# Refining a nanobody against a DUF2158 protein

The starting design is a 123-residue nanobody that sits across the strands and adjoining loops of its target, a DUF2158 domain-containing protein from Pseudomonadota. Every structure and binding outcome here comes from computation rather than experiment.

Target sequence: MSFQVGDVVQLNSGGPAMTVTHVGEKKFQHGGVAPIVACTWFEGTKLNKDTFKPEILSKVEKQA

Starting nanobody: EVQLVESGGGLVKPGGSLRLSCAASGRLSSSYLLAWFRQAPGKEREFVSAIYWSGLTYYADSVKGRFTISRDNAKNSLYLQMNSLRAEDTAVYYCAAFDLGDYFSSSEATSYWGQGTLVTVSS

Computed backbone of the complex, before any changes:
């Protein structure tokens, strides 16, 4: 599954709608690279950010 | 540190328009998300709109199609064009800036807020 900056996503387990702010890769010591997705979401007036593996995210129809 | 000052609020009839401005007195970097929030009397402050450094914009469902957020990096300013105003849009409107910092760290963004500008929509 591929994502791009500006996509609105949600964790597959549920939770708030989040905006993708950056798409990148994480390099592991024992080999390989994995895509990572940086997201932001509001909790009231607080803006949170975190990174996620793309396989745990799903696109949503509405913007946050 | 960033200081934010809103202007452009006032009294307007339903169906009318207003344009809010927010002047920043510090450097806004590409890591800042800019936003408008509002707070109606007796209610919690709620999200209105945000604009990312990339130019991407997002709106609360209640304002979609009526409000337009924009930024002018040369003037270090944020704007909210409000059209087709309704009584329920009456609120103090706040400009906010959120410093995202490192994209791939986990954190709450540092936030900066203006003092607010009152918008009253009444016949």
């Amino acid at each position: 599954m591929s994502f791009q900056v500006g996509d609105v996503v949600q964790l597959n387990s549920g939770g708030p709608a989040m905006t993708v702010t950056h798409v990148g890769e994480k390099k592991f010591q024992h080999g390989g690279v994995a895509p990572i997705v940086a997201c932001t979401w509001f909790e009231g007036t607080k803006l949170n950010k975190d990174t996620f593996k793309p396989e745990i995210l799903s696109k949503v129809e509405k913007q946050a | 540190e960033v200081q934010l000052v809103e202007s452009g609020g006032g009294l307007v009839k339903p169906g009318g328009s207003l344009r809010l401005s927010c002047a920043a007195s510090g450097r806004l970097s590409s890591s800042y998300l800019l936003a408008w929030f509002r707070q109606a009397p007796g209610k919690e402050r709620e999200f209105v709109s945000a604009i990312y450094w990339s130019g991407l914009t997002y709106y609360a469902d209640s304002v979609k199609g009526r409000f337009t957020i924009s930024r002018d990096n040369a003037k270090n300013s944020l704007y909210l064009q409000m059209n087709s105003l309704r009584a329920e849009d009456t609120a103090v409107y706040y400009c906010a800036a959120f410093d995202l910092g490192d994209y791939f760290s986990s954190s709450e963004a540092t936030s900066y807020w203006g003092q607010g500008t009152l918008v009253t929509v009444s016949s």

Numbering is sequential along each chain, rather than by an antibody scheme. The binder's Leu33, Phe37, Phe47 and Phe98 gather around target Phe42. In CDR2, binder Tyr52 rests on target Thr19 and Thr21 and hydrogen-bonds to Thr40. CDR3 makes backbone hydrogen bonds to target Leu47 and Lys49.

## 1. L100W+D102N

After L100W+D102N, the binder is predicted to lose affinity relative to the starting design. In CDR3, Leu100 originally nestles against target Thr40, Leu47 and Lys49, and both replaced residues bond to that lysine through their backbones. The variant cannot be placed reliably. Tryptophan may be too bulky here, but the two mutations cannot be judged separately.

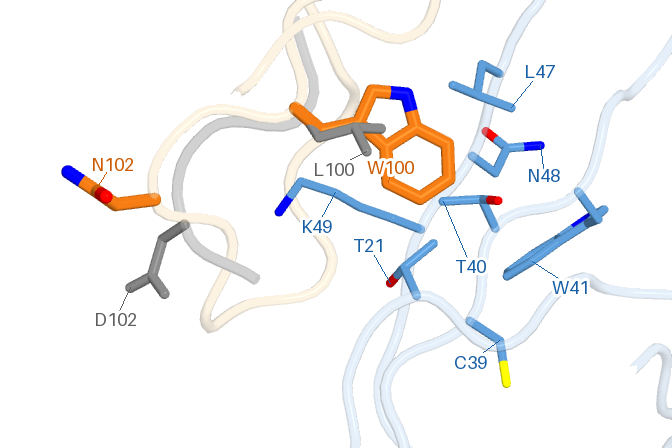
L100W+D102N laid onto the earlier pose, with old side chains gray, new ones orange, and target residues including Thr40, Leu47 and Lys49 blue. In every panel, a dashed line is a polar contact in that particular model; the text counts only contacts that most of the models share.

## 2. S54F

According to the prediction, the S54F variant binds far better than the starting design. Ser54 in CDR2 has no lasting contact, whereas phenylalanine reaches target Val5 and Gly6. Covering this nonpolar patch probably explains the gain, although neighbouring contacts also shift. S54F is carried forward.

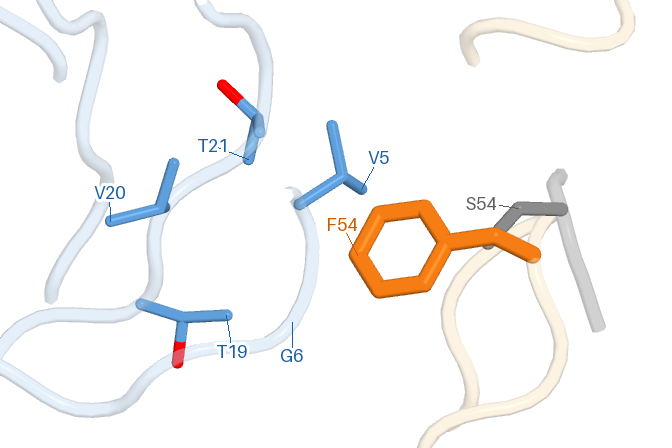
S54F beside target Val5, Gly6 and Thr21.

## 3. W53S+F54L

For modelled binding, W53S+F54L is highly detrimental compared with the best design so far. Binder Trp53 leans on target Thr21, a contact serine loses, and Leu54 only grazes target Val5 where phenylalanine covers Val5 and Gly6. The smaller side chains seem to leave this surface underfilled.

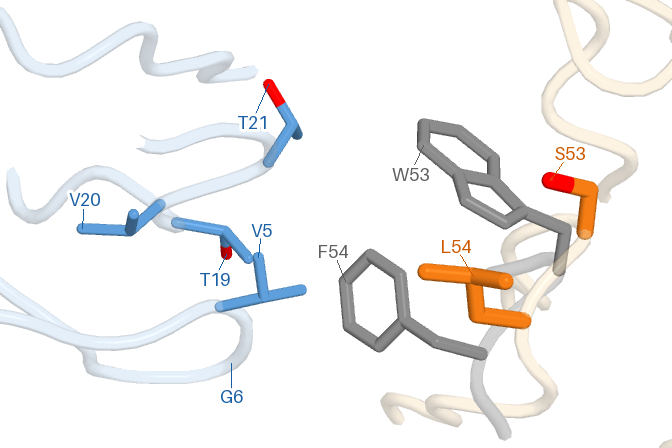
W53S+F54L near target Val5, Gly6 and Thr21.

## 4. Y52H

With Y52H, the binder is expected to hold the target far more loosely than the best design so far. Binder Tyr52 lies across target Thr19 and Thr21 while bonding to Thr40; with histidine, no dependable binding arrangement emerges. The shorter side chain probably cannot do both jobs.

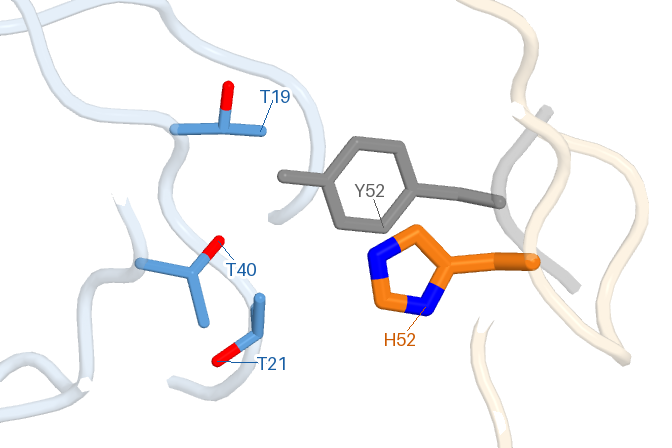
Y52H among target Thr19, Thr21 and Thr40.

## 5. Y103Q+F104H+S107D

In mutant Y103Q+F104H+S107D, predicted binding is preserved. The CDR3 rings at 103 and 104 touch target His22 and Ile36 respectively, and their replacements give up those contacts, suggesting that neither is essential. Binder Asp107 keeps the backbone bond to target Lys49. With no gain, the mutations are left behind.

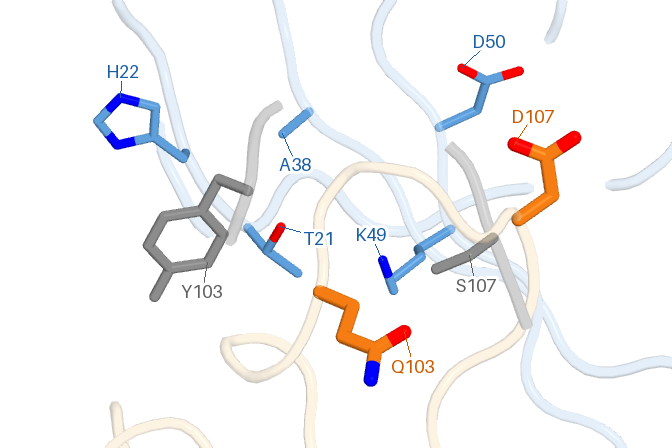
Y103Q and S107D with target His22, Lys49 and Asp50.

## 6. L100H+F104Q+S107D

By the model's reckoning, L100H+F104Q+S107D is a weaker binder than the best design so far. Binder His100 hydrogen-bonds to target Thr21 and touches Lys49, but sacrifices leucine's packing on Thr21, Thr40 and Leu47 and the backbone bond to Lys49. Binder Gln104 loses touch with the target. Since variant 5 tolerates changes at 104 and 107, L100H is the likeliest cause, though it is not isolated.

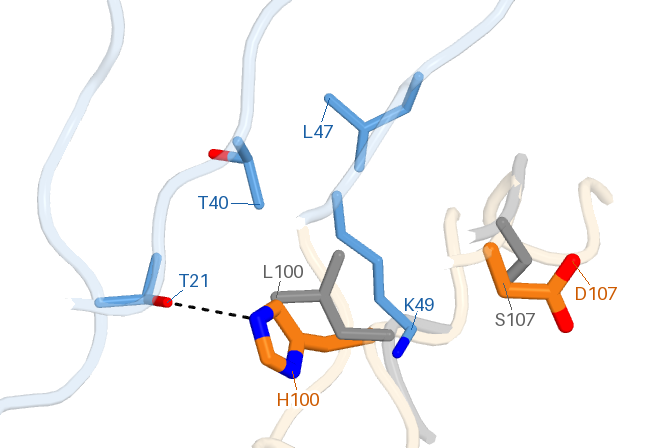
L100H and S107D with target Thr21, Thr40, Leu47 and Lys49.

## 7. Y52H+L100W

After Y52H+L100W, computed affinity falls far below that of the best design so far. The original binder residues both contact target Thr21 and Thr40, and the variant finds no convincing placement. Y52H alone is similarly damaging, so this says little about tryptophan.

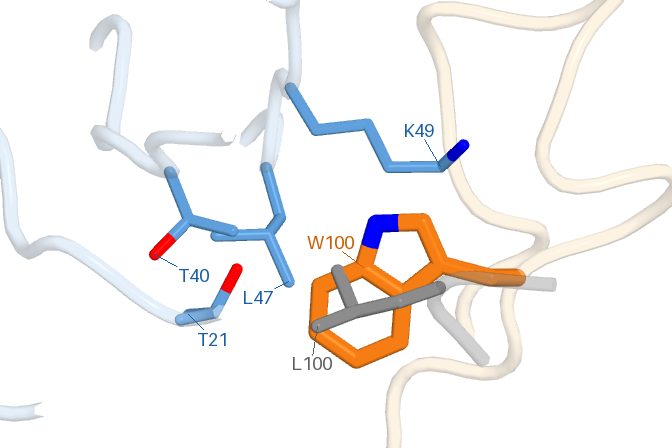
L100W beside target Thr21, Thr40, Leu47 and Lys49.

## 8. Y58H+S106R

The prediction has Y58H+S106R binding worse than the best design so far. In CDR2, His58 keeps tyrosine's hydrogen bond to target Thr19 but loses its packing against Thr19 and Lys62. In CDR3, Arg106 replaces serine's hydrogen bond to target Asp50 with a salt bridge. A new charge pair does not guarantee a better interface.

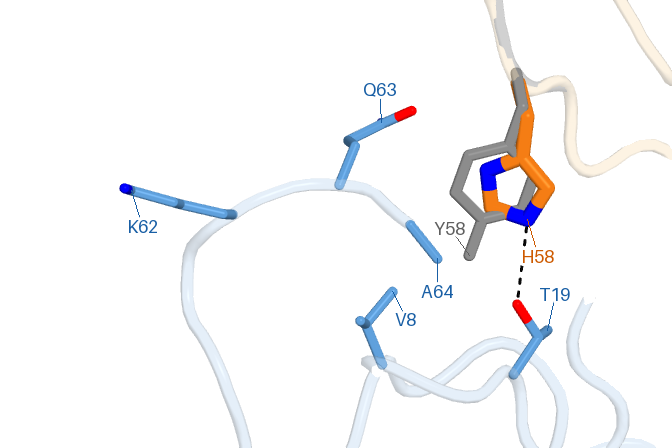
Y58H near target Val8, Thr19 and Lys62.

## 9. Y52I

As far as predicted binding goes, Y52I is severely detrimental. Binder Ile52 merely brushes target Val5, abandoning tyrosine's contacts with Thr19, Thr21 and Thr40, and hydrogen bonds elsewhere disappear too. Hydrophobicity alone appears insufficient: these threonines seem to suit a long, flat side chain tipped with a hydroxyl.

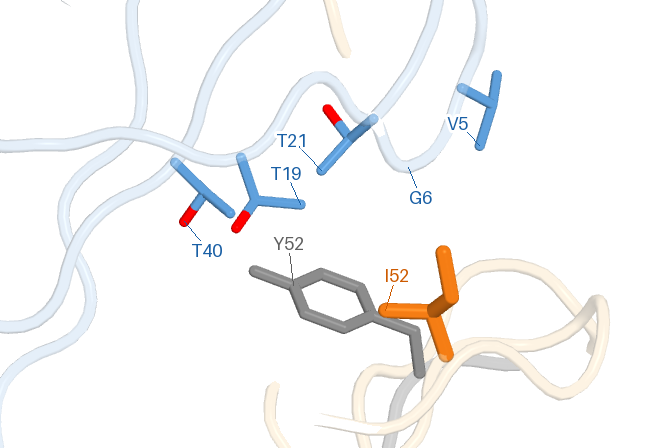
Y52I with target Val5, Thr19, Thr21 and Thr40.

## 10. L33F+W53Y+S105Q

Once L33F+W53Y+S105Q is introduced, the modelled binder holds on far more loosely than the best design so far. Beforehand, binder Leu33 in CDR1 fits against target Phe42 and Leu47, Trp53 meets target Thr21, and Ser105 bonds to target Lys49. Afterwards the binder's position is uncertain, so contacts cannot identify the cause.

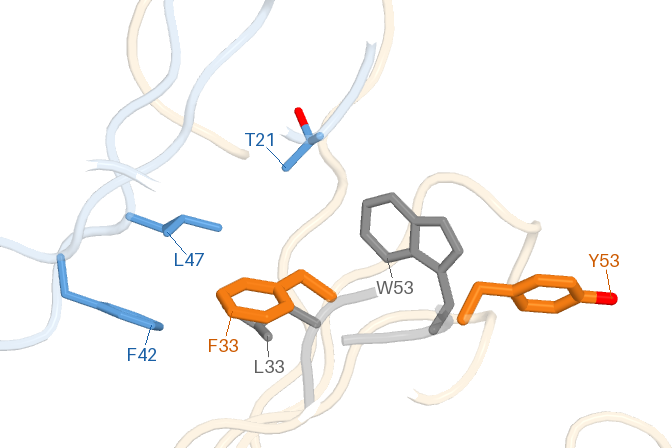
L33F and W53Y with target Thr21, Phe42 and Leu47.

## 11. Y103N

Mutant Y103N leaves computed binding about the same. Like tyrosine, binder Asn103 rests against target His22, so this CDR3 position apparently needs no aromatic ring. The mutation is not kept.

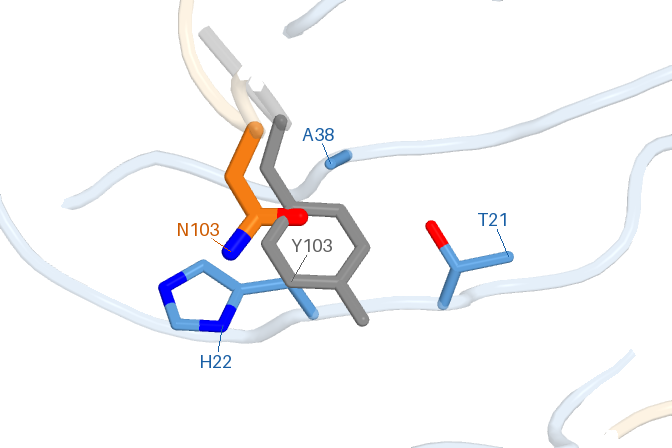
Y103N beside target Thr21, His22 and Ala38.

## 12. F54S+L56I+Y103D

The model rates F54S+L56I+Y103D a far weaker binder than the best design so far. Returning binder position 54 to serine takes the ring off target Val5 and Gly6, although binder Ile56 touches both. Binder Asp103 leaves target His22 for a salt bridge with Lys49, while neighbouring Asp102 loses its backbone bond to that lysine. Given variant 2, losing phenylalanine probably accounts for much of the drop.

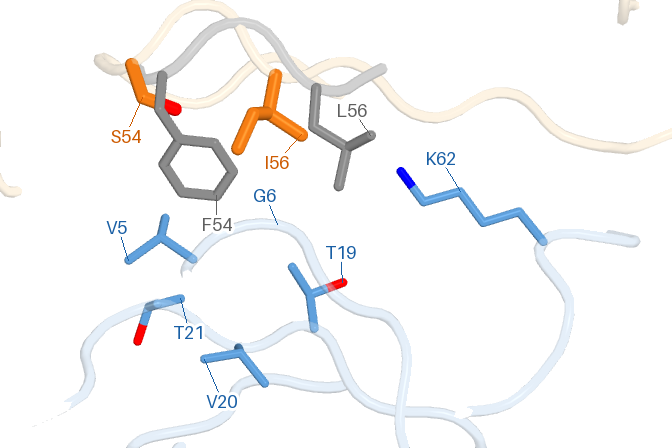
F54S and L56I near target Val5, Gly6 and Lys62.

## 13. S107G+E108R

After S107G+E108R, the binder is predicted to gain affinity over the best design so far. In CDR3, Gly107 retains the backbone bond to target Lys49. Arg108 lies against target Lys46 as glutamate does, now bringing like charges together, so these local contacts do not explain the gain. Binder Phe104 picks up target Gly24 and Thr51, perhaps because the loop settles differently. Both mutations join S54F.

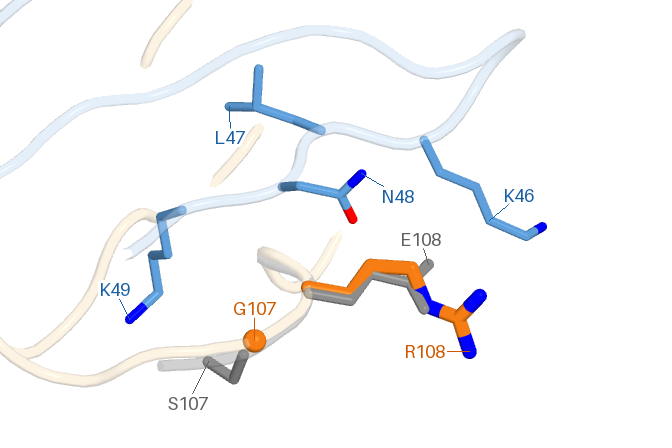
S107G+E108R along target Lys46, Leu47, Asn48 and Lys49.

## 14. S106R

According to the prediction, S106R binds much like the best design so far. Binder position 106 again trades a hydrogen bond to target Asp50 for a salt bridge, whose benefit may be offset by the cost of shedding water. The mutation is dropped, but its neutrality points toward Y58H as the problem in variant 8.

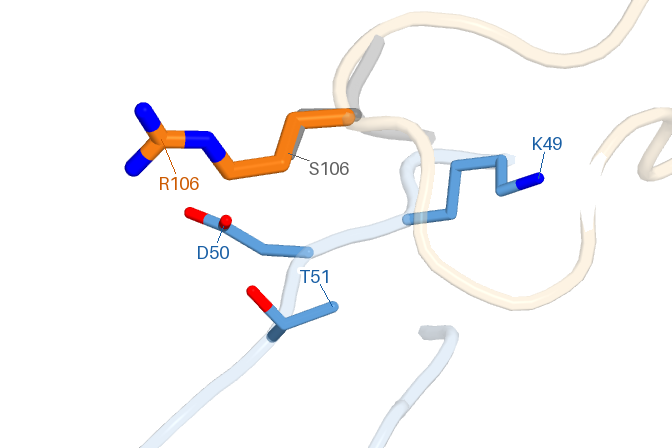
S106R beside target Lys49, Asp50 and Thr51.

## 15. S29D+S106R

For modelled binding, S29D+S106R is neutral. Neither serine nor aspartate at CDR1 position 29 steadily contacts the target, and binder Arg106 repeats its salt bridge with target Asp50. Neither mutation is retained.

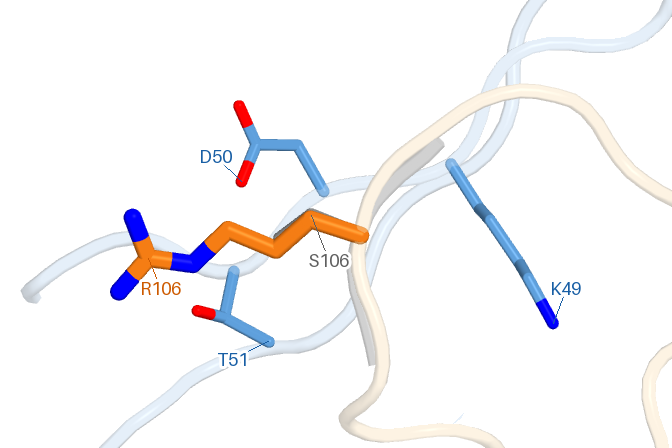
S106R in this variant, with target Lys49, Asp50 and Thr51.

## 16. L56I+Y58R+Y103P

With L56I+Y58R+Y103P, the binder is expected to grip more tightly than the best design so far. Binder Ile56 stays on target Gly6, Pro103 stays on target His22, and Arg58 keeps the hydrogen bond to target Thr19 without tyrosine's packing. Binder Phe54 additionally reaches target Thr21. Proline may steady CDR3, but no single mutation can be credited. All three are carried forward.

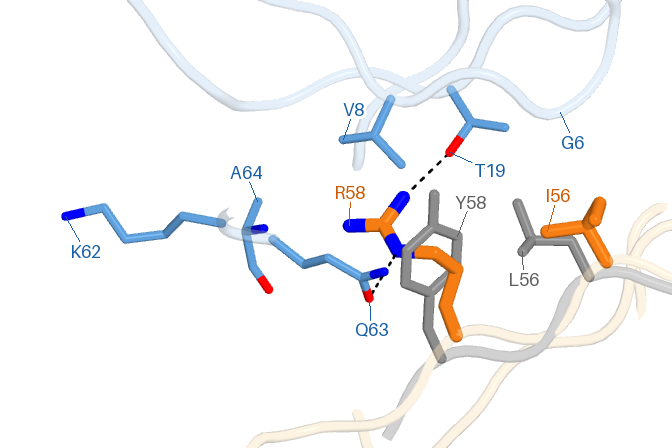
L56I and Y58R near target Gly6, Val8 and Thr19.

## 17. R108K

In mutant R108K, predicted binding is preserved. In the best design so far, binder Arg108 touches target Lys46, hydrogen-bonds to Asn48 and forms a salt bridge with Glu43. Lysine keeps the packing and hydrogen bond, suggesting that the bridge is dispensable. Arginine stays.

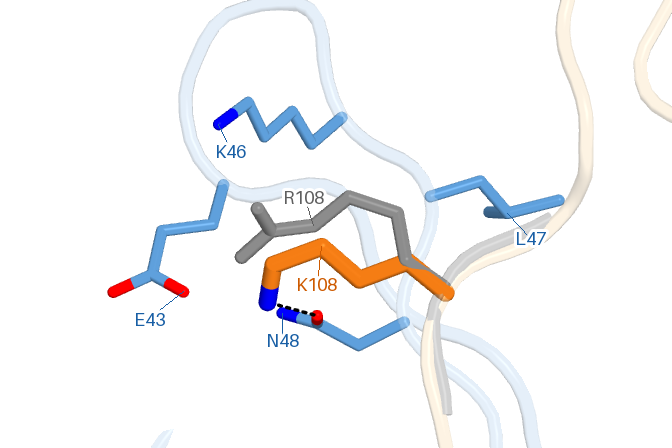
R108K with target Glu43, Lys46 and Asn48.

## 18. A109L

By the model's reckoning, A109L is a far weaker binder than the best design so far. Ala109 in CDR3 sits against target Leu47, their backbones hydrogen-bonded. Leucine touches target Leu47 and Lys49 but loses that bond, and binder Leu100 stops packing against the lysine. The extra bulk probably pries the backbones apart, and the mutation is discarded.

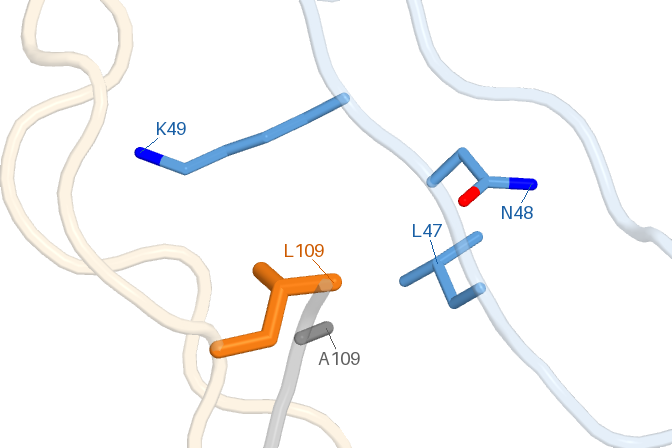
A109L beside target Leu47, Asn48 and Lys49.

## What this target wants

The best design overall carries S54F+L56I+Y58R+Y103P+S107G+E108R. It is predicted to bind far better than the starting design, with moderate confidence in the modelled interface.

Final nanobody: EVQLVESGGGLVKPGGSLRLSCAASGRLSSSYLLAWFRQAPGKEREFVSAIYWFGITRYADSVKGRFTISRDNAKNSLYLQMNSLRAEDTAVYYCAAFDLGDPFSSGRATSYWGQGTLVTVSS

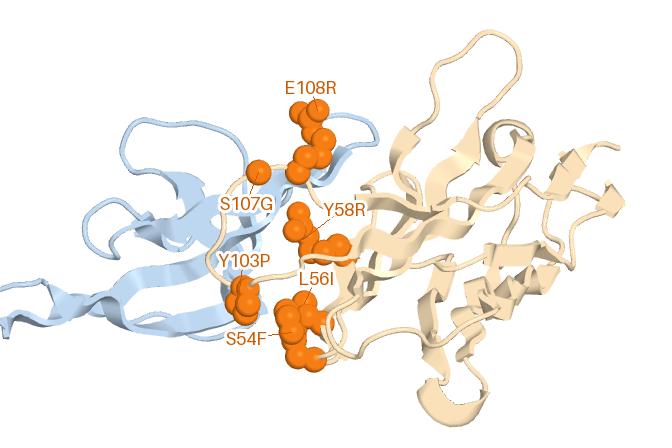
The final complex, with the target pale blue, the binder pale orange and side chains that differ from the start as orange spheres.

The predictions favor aromatic side chains in CDR2: Tyr52 across target Thr19, Thr21 and Thr40, and Phe54 over target Val5 and Gly6. They also support keeping binder Trp53 and Leu100, though these change only in combinations. The binder's hydrophobic cluster around target Phe42 persists but is largely untested.

Along target Leu47 to Lys49, the predictions favor close backbone pairing, with a small alanine at binder position 109. Binder Gly107 and Arg108 help as a pair, and Ile56, Arg58 and Pro103 as a group. Position 103 accepts varied side chains, and 108 takes lysine as readily as arginine.

They argue against shrinking binder positions 52 or 54, enlarging 109, or putting histidine or tryptophan at 100, and they show no reward for adding a salt bridge to target Asp50.